A binder for this site on an N-acetyltransferase from Pontibacter faces a mixed chemical problem. Aromatic and aliphatic side chains offer surface to bury, but they lie among charged and polar groups that need partners once water is displaced.

Target sequence: MEFLIRLATPQDMPWINAQYRTVQFQESELHHEIILLATNGGQPAGMGRLVKVSDEVLELGGMFVCEPYRGSGLARKLVKALLEKAGPKTIYCLPFAHLRAFYESCGFEPVADHASVPGKVLEKWTWCNQTYPDKTLLLTQQT

The starting binder, 74 residues long: MSDMEKLRKKSLSMLKFAKDFGHSEKVINQVKELIALVNSHAGSTDPKIIEELKIKQSKVLRKLTNHGGDELNI

Backbone model:
Amino acid sequence: MEFLIRLATPQDMPWINAQYRTVQFQESELHHEIILLATNGGQPAGMGRLVKVSDEVLELGGMFVCEPYRGSGLARKLVKALLEKAGPKTIYCLPFAHLRAFYESCGFEPVADHASVPGKVLEKWTWCNQTYPDKTLLLTQQT
Amino acid sequence: MSDMEKLRKKSLSMLKFAKDFGHSEKVINQVKELIALVNSHAGSTDPKIIEELKIKQSKVLRKLTNHGGDELNI
Repeated sequence: MEFLIRLATPQDMPWINAQYRTVQFQESELHHEIILLATNGGQPAGMGRLVKVSDEVLELGGMFVCEPYRGSGLARKLVKALLEKAGPKTIYCLPFAHLRAFYESCGFEPVADHASVPGKVLEKWTWCNQTYPDKTLLLTQQT
Repeated sequence: MSDMEKLRKKSLSMLKFAKDFGHSEKVINQVKELIALVNSHAGSTDPKIIEELKIKQSKVLRKLTNHGGDELNI
């Protein structure tokens, strides 16, 4: 399989948000987010996004891989491409604990000092841990 | 606390979270619809109704936090 990873365009958004609705994710908007779409032979295969927290801070998430391409390494390729798009910015991700090994293999690490975390990120992480039965991690990468 | 009271409290917390984090009016309305449905069954002890409401609550909850840790997302 050979994947082309590119920036999403407005024409991609109906398909992208249809998939997000299927998995019950928040729908995306291009003007606040960097969204990468992966294709195989012109067919959509997966996507992921960076959501602006501030001028220097992004949240990585919205990782979705179409069923035929799961286990293919596409999610890792998408994360690496998103990290390249982030440039020098600080990135957070808030995955469930069973995804720790995946995100750490992409260079994420636990936050060392929660006092340095932007307030909205910390609020989201705290609320998730109060609300979901599964533990939500707070991971970071500085590029 | 009863199962229905837990469902109601959690749904109200979801509404506050959705508003505080600037979710769309569409998402906020879905949470409001969930709250109305939960309130319409206040006091129920029927396990089938409680389980159905828990499933509906879980689906709406995913929209608030972008959690997707199953194989559908990786």

Structures and outcomes here are computed, not measured, with each effect judged from the predicted interface. Every trial edits the binder and is compared with the baseline, the best design so far.

## Trial 1

Q: Binder loop residue N66 hydrogen-bonds to target R49 and the backbone of target Q26. What does N66T do?

A: The modelled interface deteriorates, and no reliable pose emerges. Threonine is polar too, but probably too short to bridge both partners.

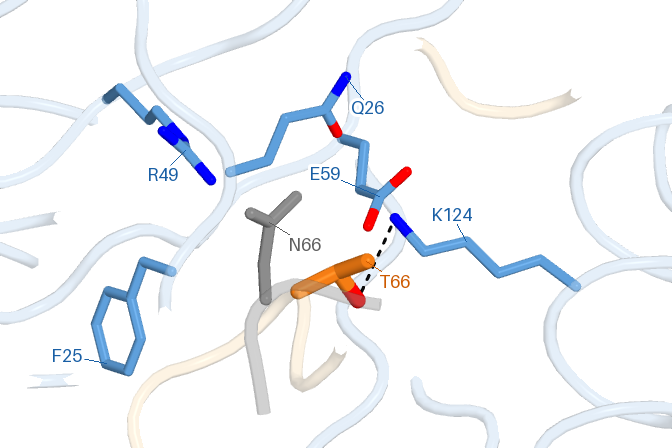
N66T near target Q26 and R49, with the old side chain gray, the new one orange and target residues blue. Only one of the repeated predictions is pictured each time, with dashes for its possible hydrogen bonds; the description keeps to bonds found in a majority of the models.

## Trial 2

Q: In the same loop, H67 hydrogen-bonds to the target's L94 backbone and T136 while touching F96, C128 and Y132. N73 has no consistent contact. How do H67W and N73F fare together?

A: They underperform in silico, leaving the binder's placement uncertain. Tryptophan may be too bulky for histidine's niche, though N73F could contribute.

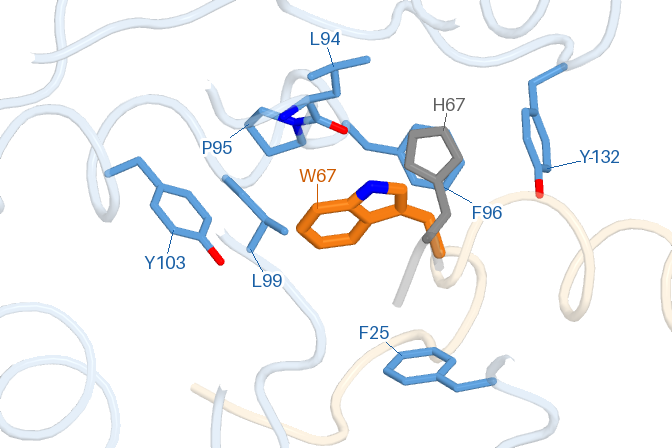
H67W beside target L94, F96 and Y132.

## Trial 3

Q: F17, in binder helix 1, rests on target K124 and W127. R62, in helix 3, grazes target Q24, F25 and Y132. What follows from F17M with R62M?

A: This variant is predicted to bind worse and has no dependable pose. Flexible methionine may replace a flat ring poorly, but neither edit is isolated.

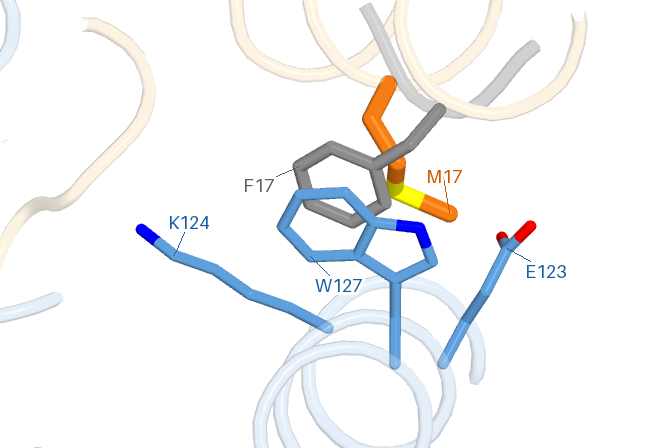
F17M next to target K124 and W127.

## Trial 4

Q: H67F alone puts a plain aromatic ring where histidine bonds to target L94 and T136. What is the effect?

A: The predicted effect is negative, with the pose unresolved. Phenylalanine lacks histidine's ring nitrogens, suggesting that this niche needs hydrogen bonding as well as packing.

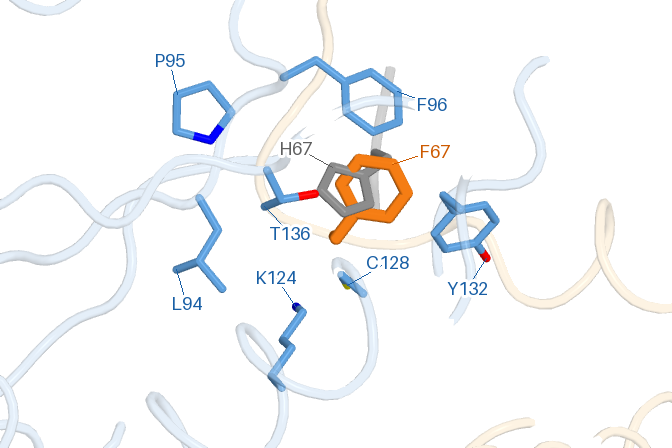
H67F among target L94, F96, Y132 and T136.

## Trial 5

Q: L61, in binder helix 3, lies against target W127, T131 and Y132, and its backbone bonds to Y132. What happens when L61A joins R62Q, at that lightly touching neighbour?

A: The pair is expected to hurt, and no clear binding arrangement appears. Alanine would cover less of the aromatic patch, although R62Q may share responsibility.

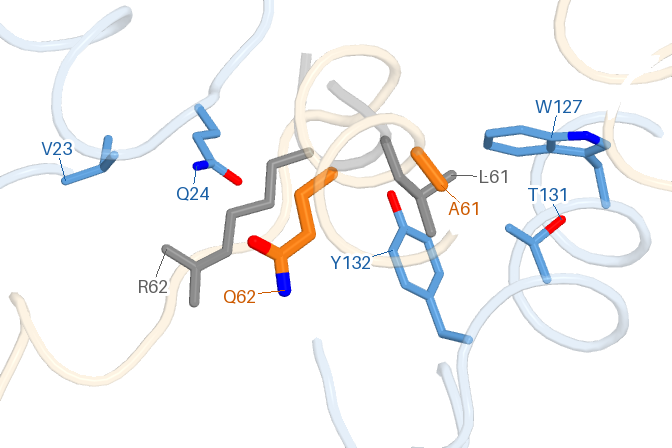
L61A and R62Q with target Q24, W127 and Y132.

## Trial 6

Q: The binder's terminal I74 touches target A75, L99 and F102. What does I74Y change?

A: The modelled interface is about as good as before, so the baseline stays. Y74 keeps L99 and F102 but leaves A75. Binder E71 and L72 gain packing while T65 and H67 lose some, so the changes may cancel.

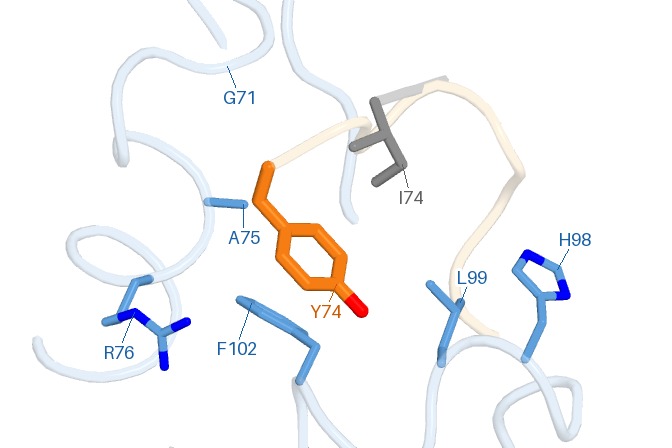
I74Y near target A75, L99 and F102, with the old binder overlaid on the new pose.

## Trial 7

Q: K10, in binder helix 1, touches target T131 and bonds to its backbone. L64, in helix 3, leans on target W127. How do K10I and L64P perform?

A: They underperform badly in silico, with no trustworthy pose. Proline probably disrupts helix 3, and isoleucine cannot make lysine's hydrogen bond; either could matter.

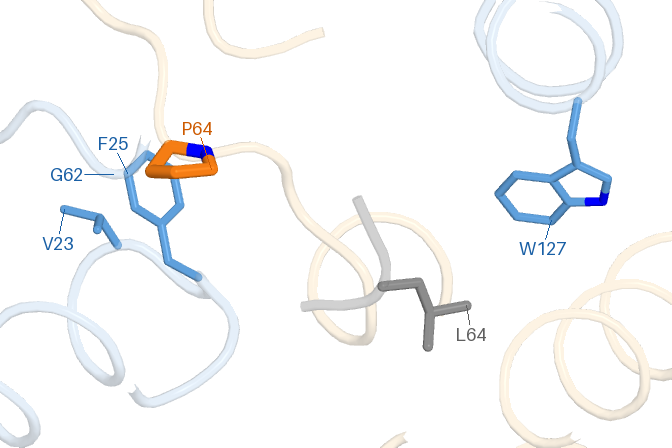
L64P near target F25 and W127, with the variant overlaid on the earlier design's pose.

## Trial 8

Q: K63, in binder helix 3, touches target Q24, and their backbones share a hydrogen bond. What comes of K63H?

A: The predicted effect is neutral, and the edit is not kept. H63 still touches Q24, without the backbone bond, so lysine itself seems dispensable.

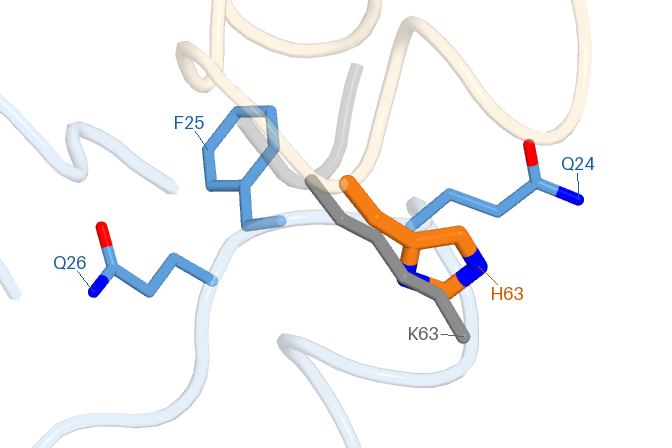
K63H alongside target Q24, F25 and Q26.

## Trial 9

Q: F21, in binder helix 1, lies across target K120, E123 and K124. Loop residue L72 touches target V23 and R70, bonding to R70 through its backbone. What about F21K with L72H?

A: The modelled interface deteriorates and the pose becomes doubtful. A lysine facing two target lysines may be repelled, but L72H cannot be ruled out.

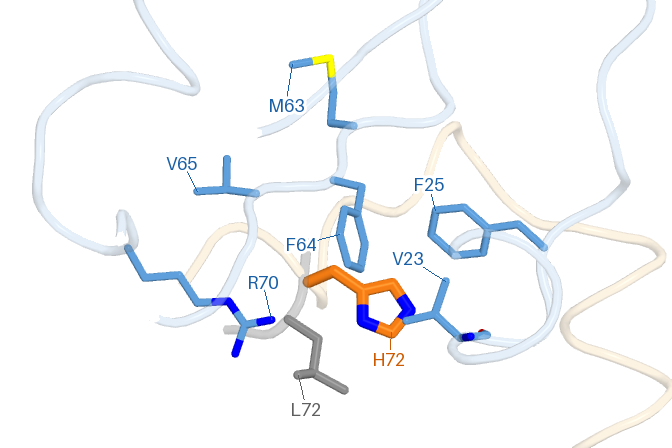
L72H near target V23 and R70, with the variant overlaid on the earlier design's pose.

## Trial 10

Q: F21Y adds a hydroxyl to the ring that covers target K120, E123 and K124. How does it compare?

A: It is predicted to bind far better and becomes the baseline. Y21 packs on K120 and K124 but no longer E123. Binder K63 gains a backbone bond to target Q26, while binder D20 and H23 lose contacts with target K120 and Q26, respectively. A polar ring tip may suit these charged surroundings, though the contacts do not explain so large a gain.

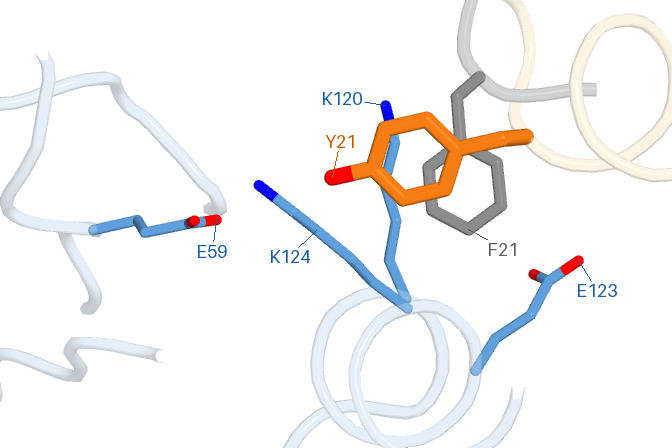
F21Y with target K120, E123 and K124.

## Trial 11

Q: T65, in binder helix 3, nestles against target W127, C128 and Y132. It hydrogen-bonds to Y132 and, through its backbone, to target K124. What does T65V do?

A: The predicted effect is strongly negative, and the binder finds no settled position. Valine has nearly the same shape, which points to the missing hydroxyl and its bond to Y132.

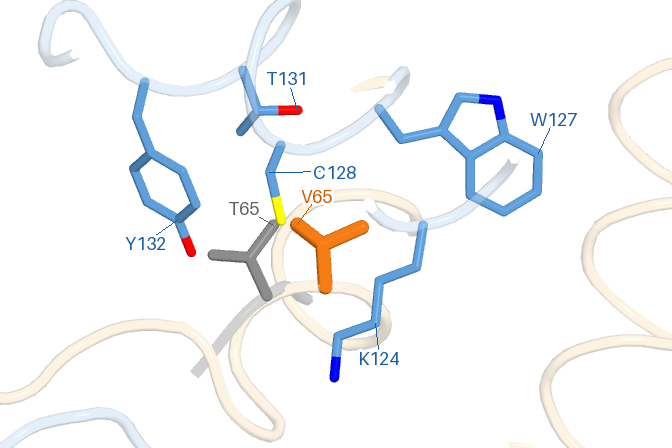
T65V among target W127, C128 and Y132.

## Trial 12

Q: F17 still rests on target K124 and W127, while R62 now touches target Q24 and bonds to the target's V23 backbone. How do F17M and R62E fare?

A: The modelled interface deteriorates sharply, without a credible pose. Glutamate cannot donate arginine's hydrogen bond, and losing the ring at 17 may add to the cost.

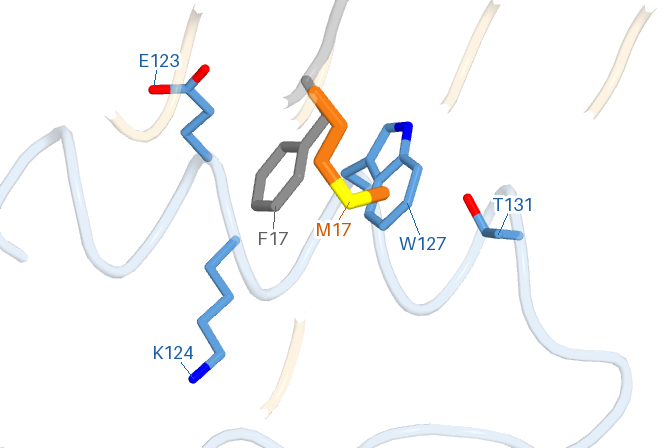
F17M near target K124 and W127, with the variant overlaid on the earlier design's pose.

## Trial 13

Q: F17Y adds a hydroxyl to the ring on target K124 and W127. N73D alters a loop residue that now touches target R70 and bonds backbone to backbone with target G71. What results?

A: Binding is predicted to be much worse, and the placement is unreliable. Position 17 may not accommodate a hydroxyl, or the added charge may unsettle the tail; the trial cannot separate them.

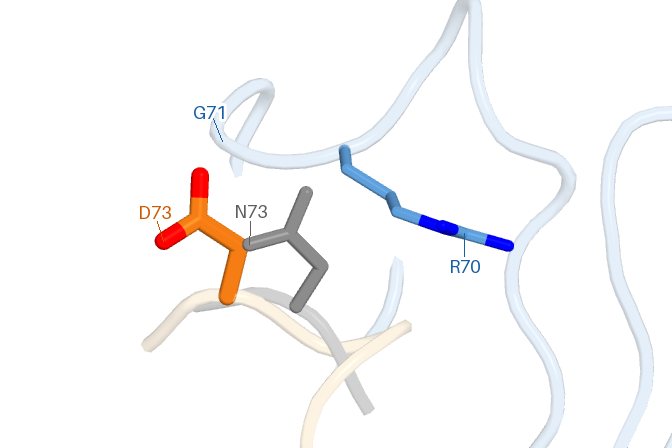
N73D beside target R70 and G71.

## Trial 14

Q: N66 keeps its bonds to target Q26 and R49 and now touches target F25. Loop neighbour G68 only brushes target F25 and F96. What is the effect of N66H with G68A?

A: The pair is expected to hurt greatly, and no firm pose is found. Histidine may miss asparagine's bonding geometry, while alanine may restrict the loop.

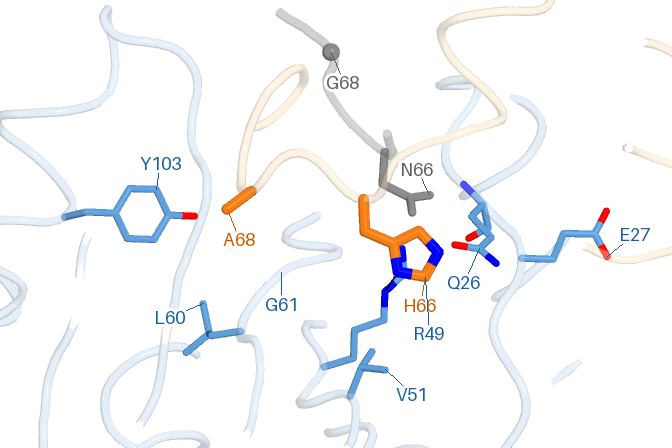
N66H and G68A near target Q26 and R49.

## Trial 15

Q: V60, in binder helix 3, makes no lasting target contact. H67 bonds to the target's L94 backbone and touches P95, F96, C128 and Y132. What do V60L and H67F do?

A: They underperform by a wide margin in silico. L60 still has no regular contact. F67 packs on target L94, F96 and T136 but makes no hydrogen bond, and binder K63 trades its bond to target Q26 for packing. As in trial 4, a nonpolar ring seems an inadequate substitute.

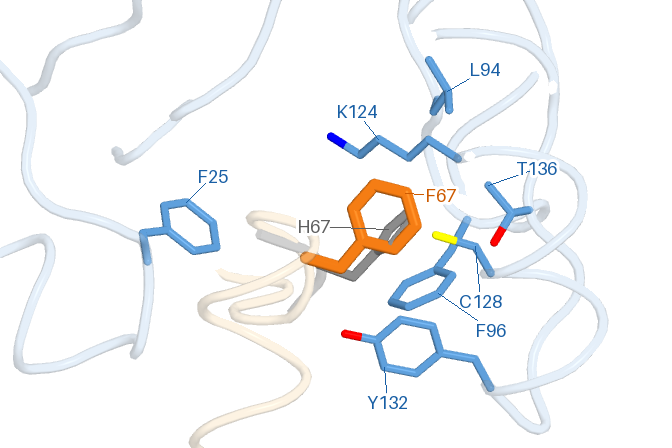
H67F amid target L94, F96 and T136.

## Trial 16

Q: Y21 lies on target K120 and K124. What happens with the larger ring of Y21W?

A: The predicted effect is heavily negative, and the pose cannot be pinned down. Tryptophan may be too broad here, and it cannot put a polar group where tyrosine does.

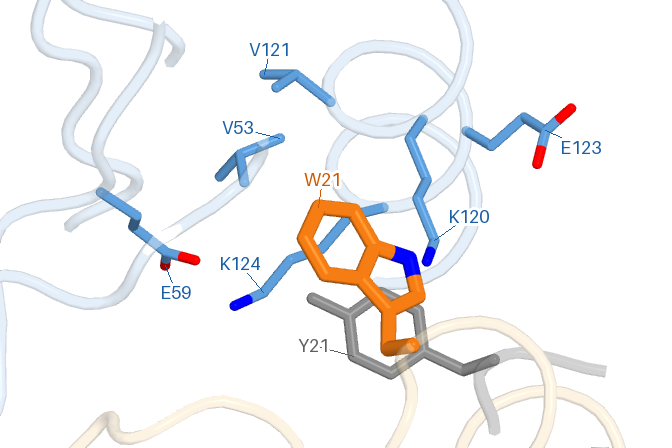
Y21W near target K120, E123 and K124.

## Trial 17

Q: I55, in binder helix 3, has no persistent target contact. L72 now sits against target M63, L99, F102 and Y103. How do I55T and L72K perform?

A: The modelled interface improves, and both edits enter the baseline. T55 stays clear of the target, K72 packs on target R70, and binder E71 picks up target H98. The tail apparently rearranges, but the contacts do not explain the gain, and neither edit can claim it alone.

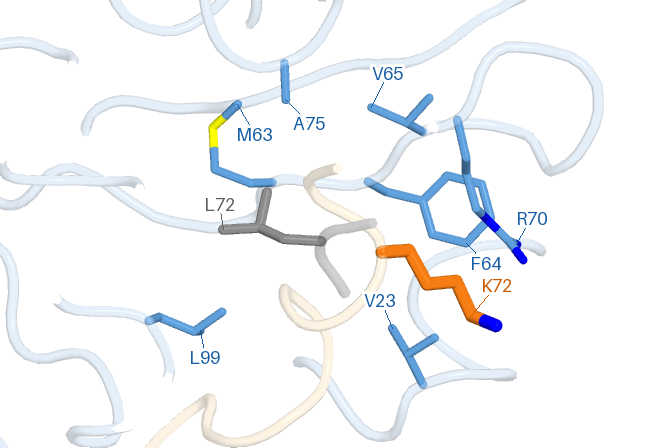
L72K near target M63, R70 and L99.

## What this target wants

The best design carries F21Y, I55T and L72K and is predicted to bind far better than the start, with a confidently modelled interface.

Final sequence: MSDMEKLRKKSLSMLKFAKDYGHSEKVINQVKELIALVNSHAGSTDPKIIEELKTKQSKVLRKLTNHGGDEKNI

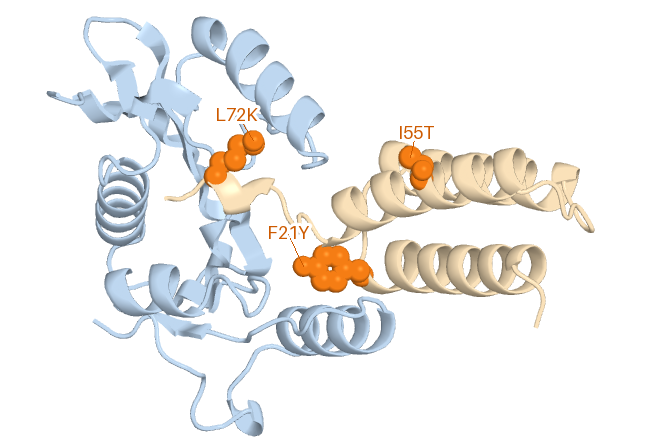
The final complex, with the target pale blue, the binder pale orange and side chains that differ from the start as orange spheres.

The predictions favor nonpolar cover for target W127, supplied by binder M14, F17, L61 and L64, although the last three were changed only in pairs and M14 is untested. Against target K120 and K124, they favor tyrosine at binder position 21 over phenylalanine or tryptophan.

They also favor compact hydrogen-bonding side chains on the binder: T65 for target Y132, N66 for target Q26 and R49, and H67 for the target's L94 backbone. Binder positions 63 and 74 each tolerate the substitution tried, and 72 need not be hydrophobic, at least alongside I55T.

The predictions argue against nonpolar replacements at 65 and 67, a shorter side chain at 66 and tryptophan at 21. On the weaker evidence of paired edits, they also discourage lysine at 21, proline within helix 3, and replacing F17 or R62.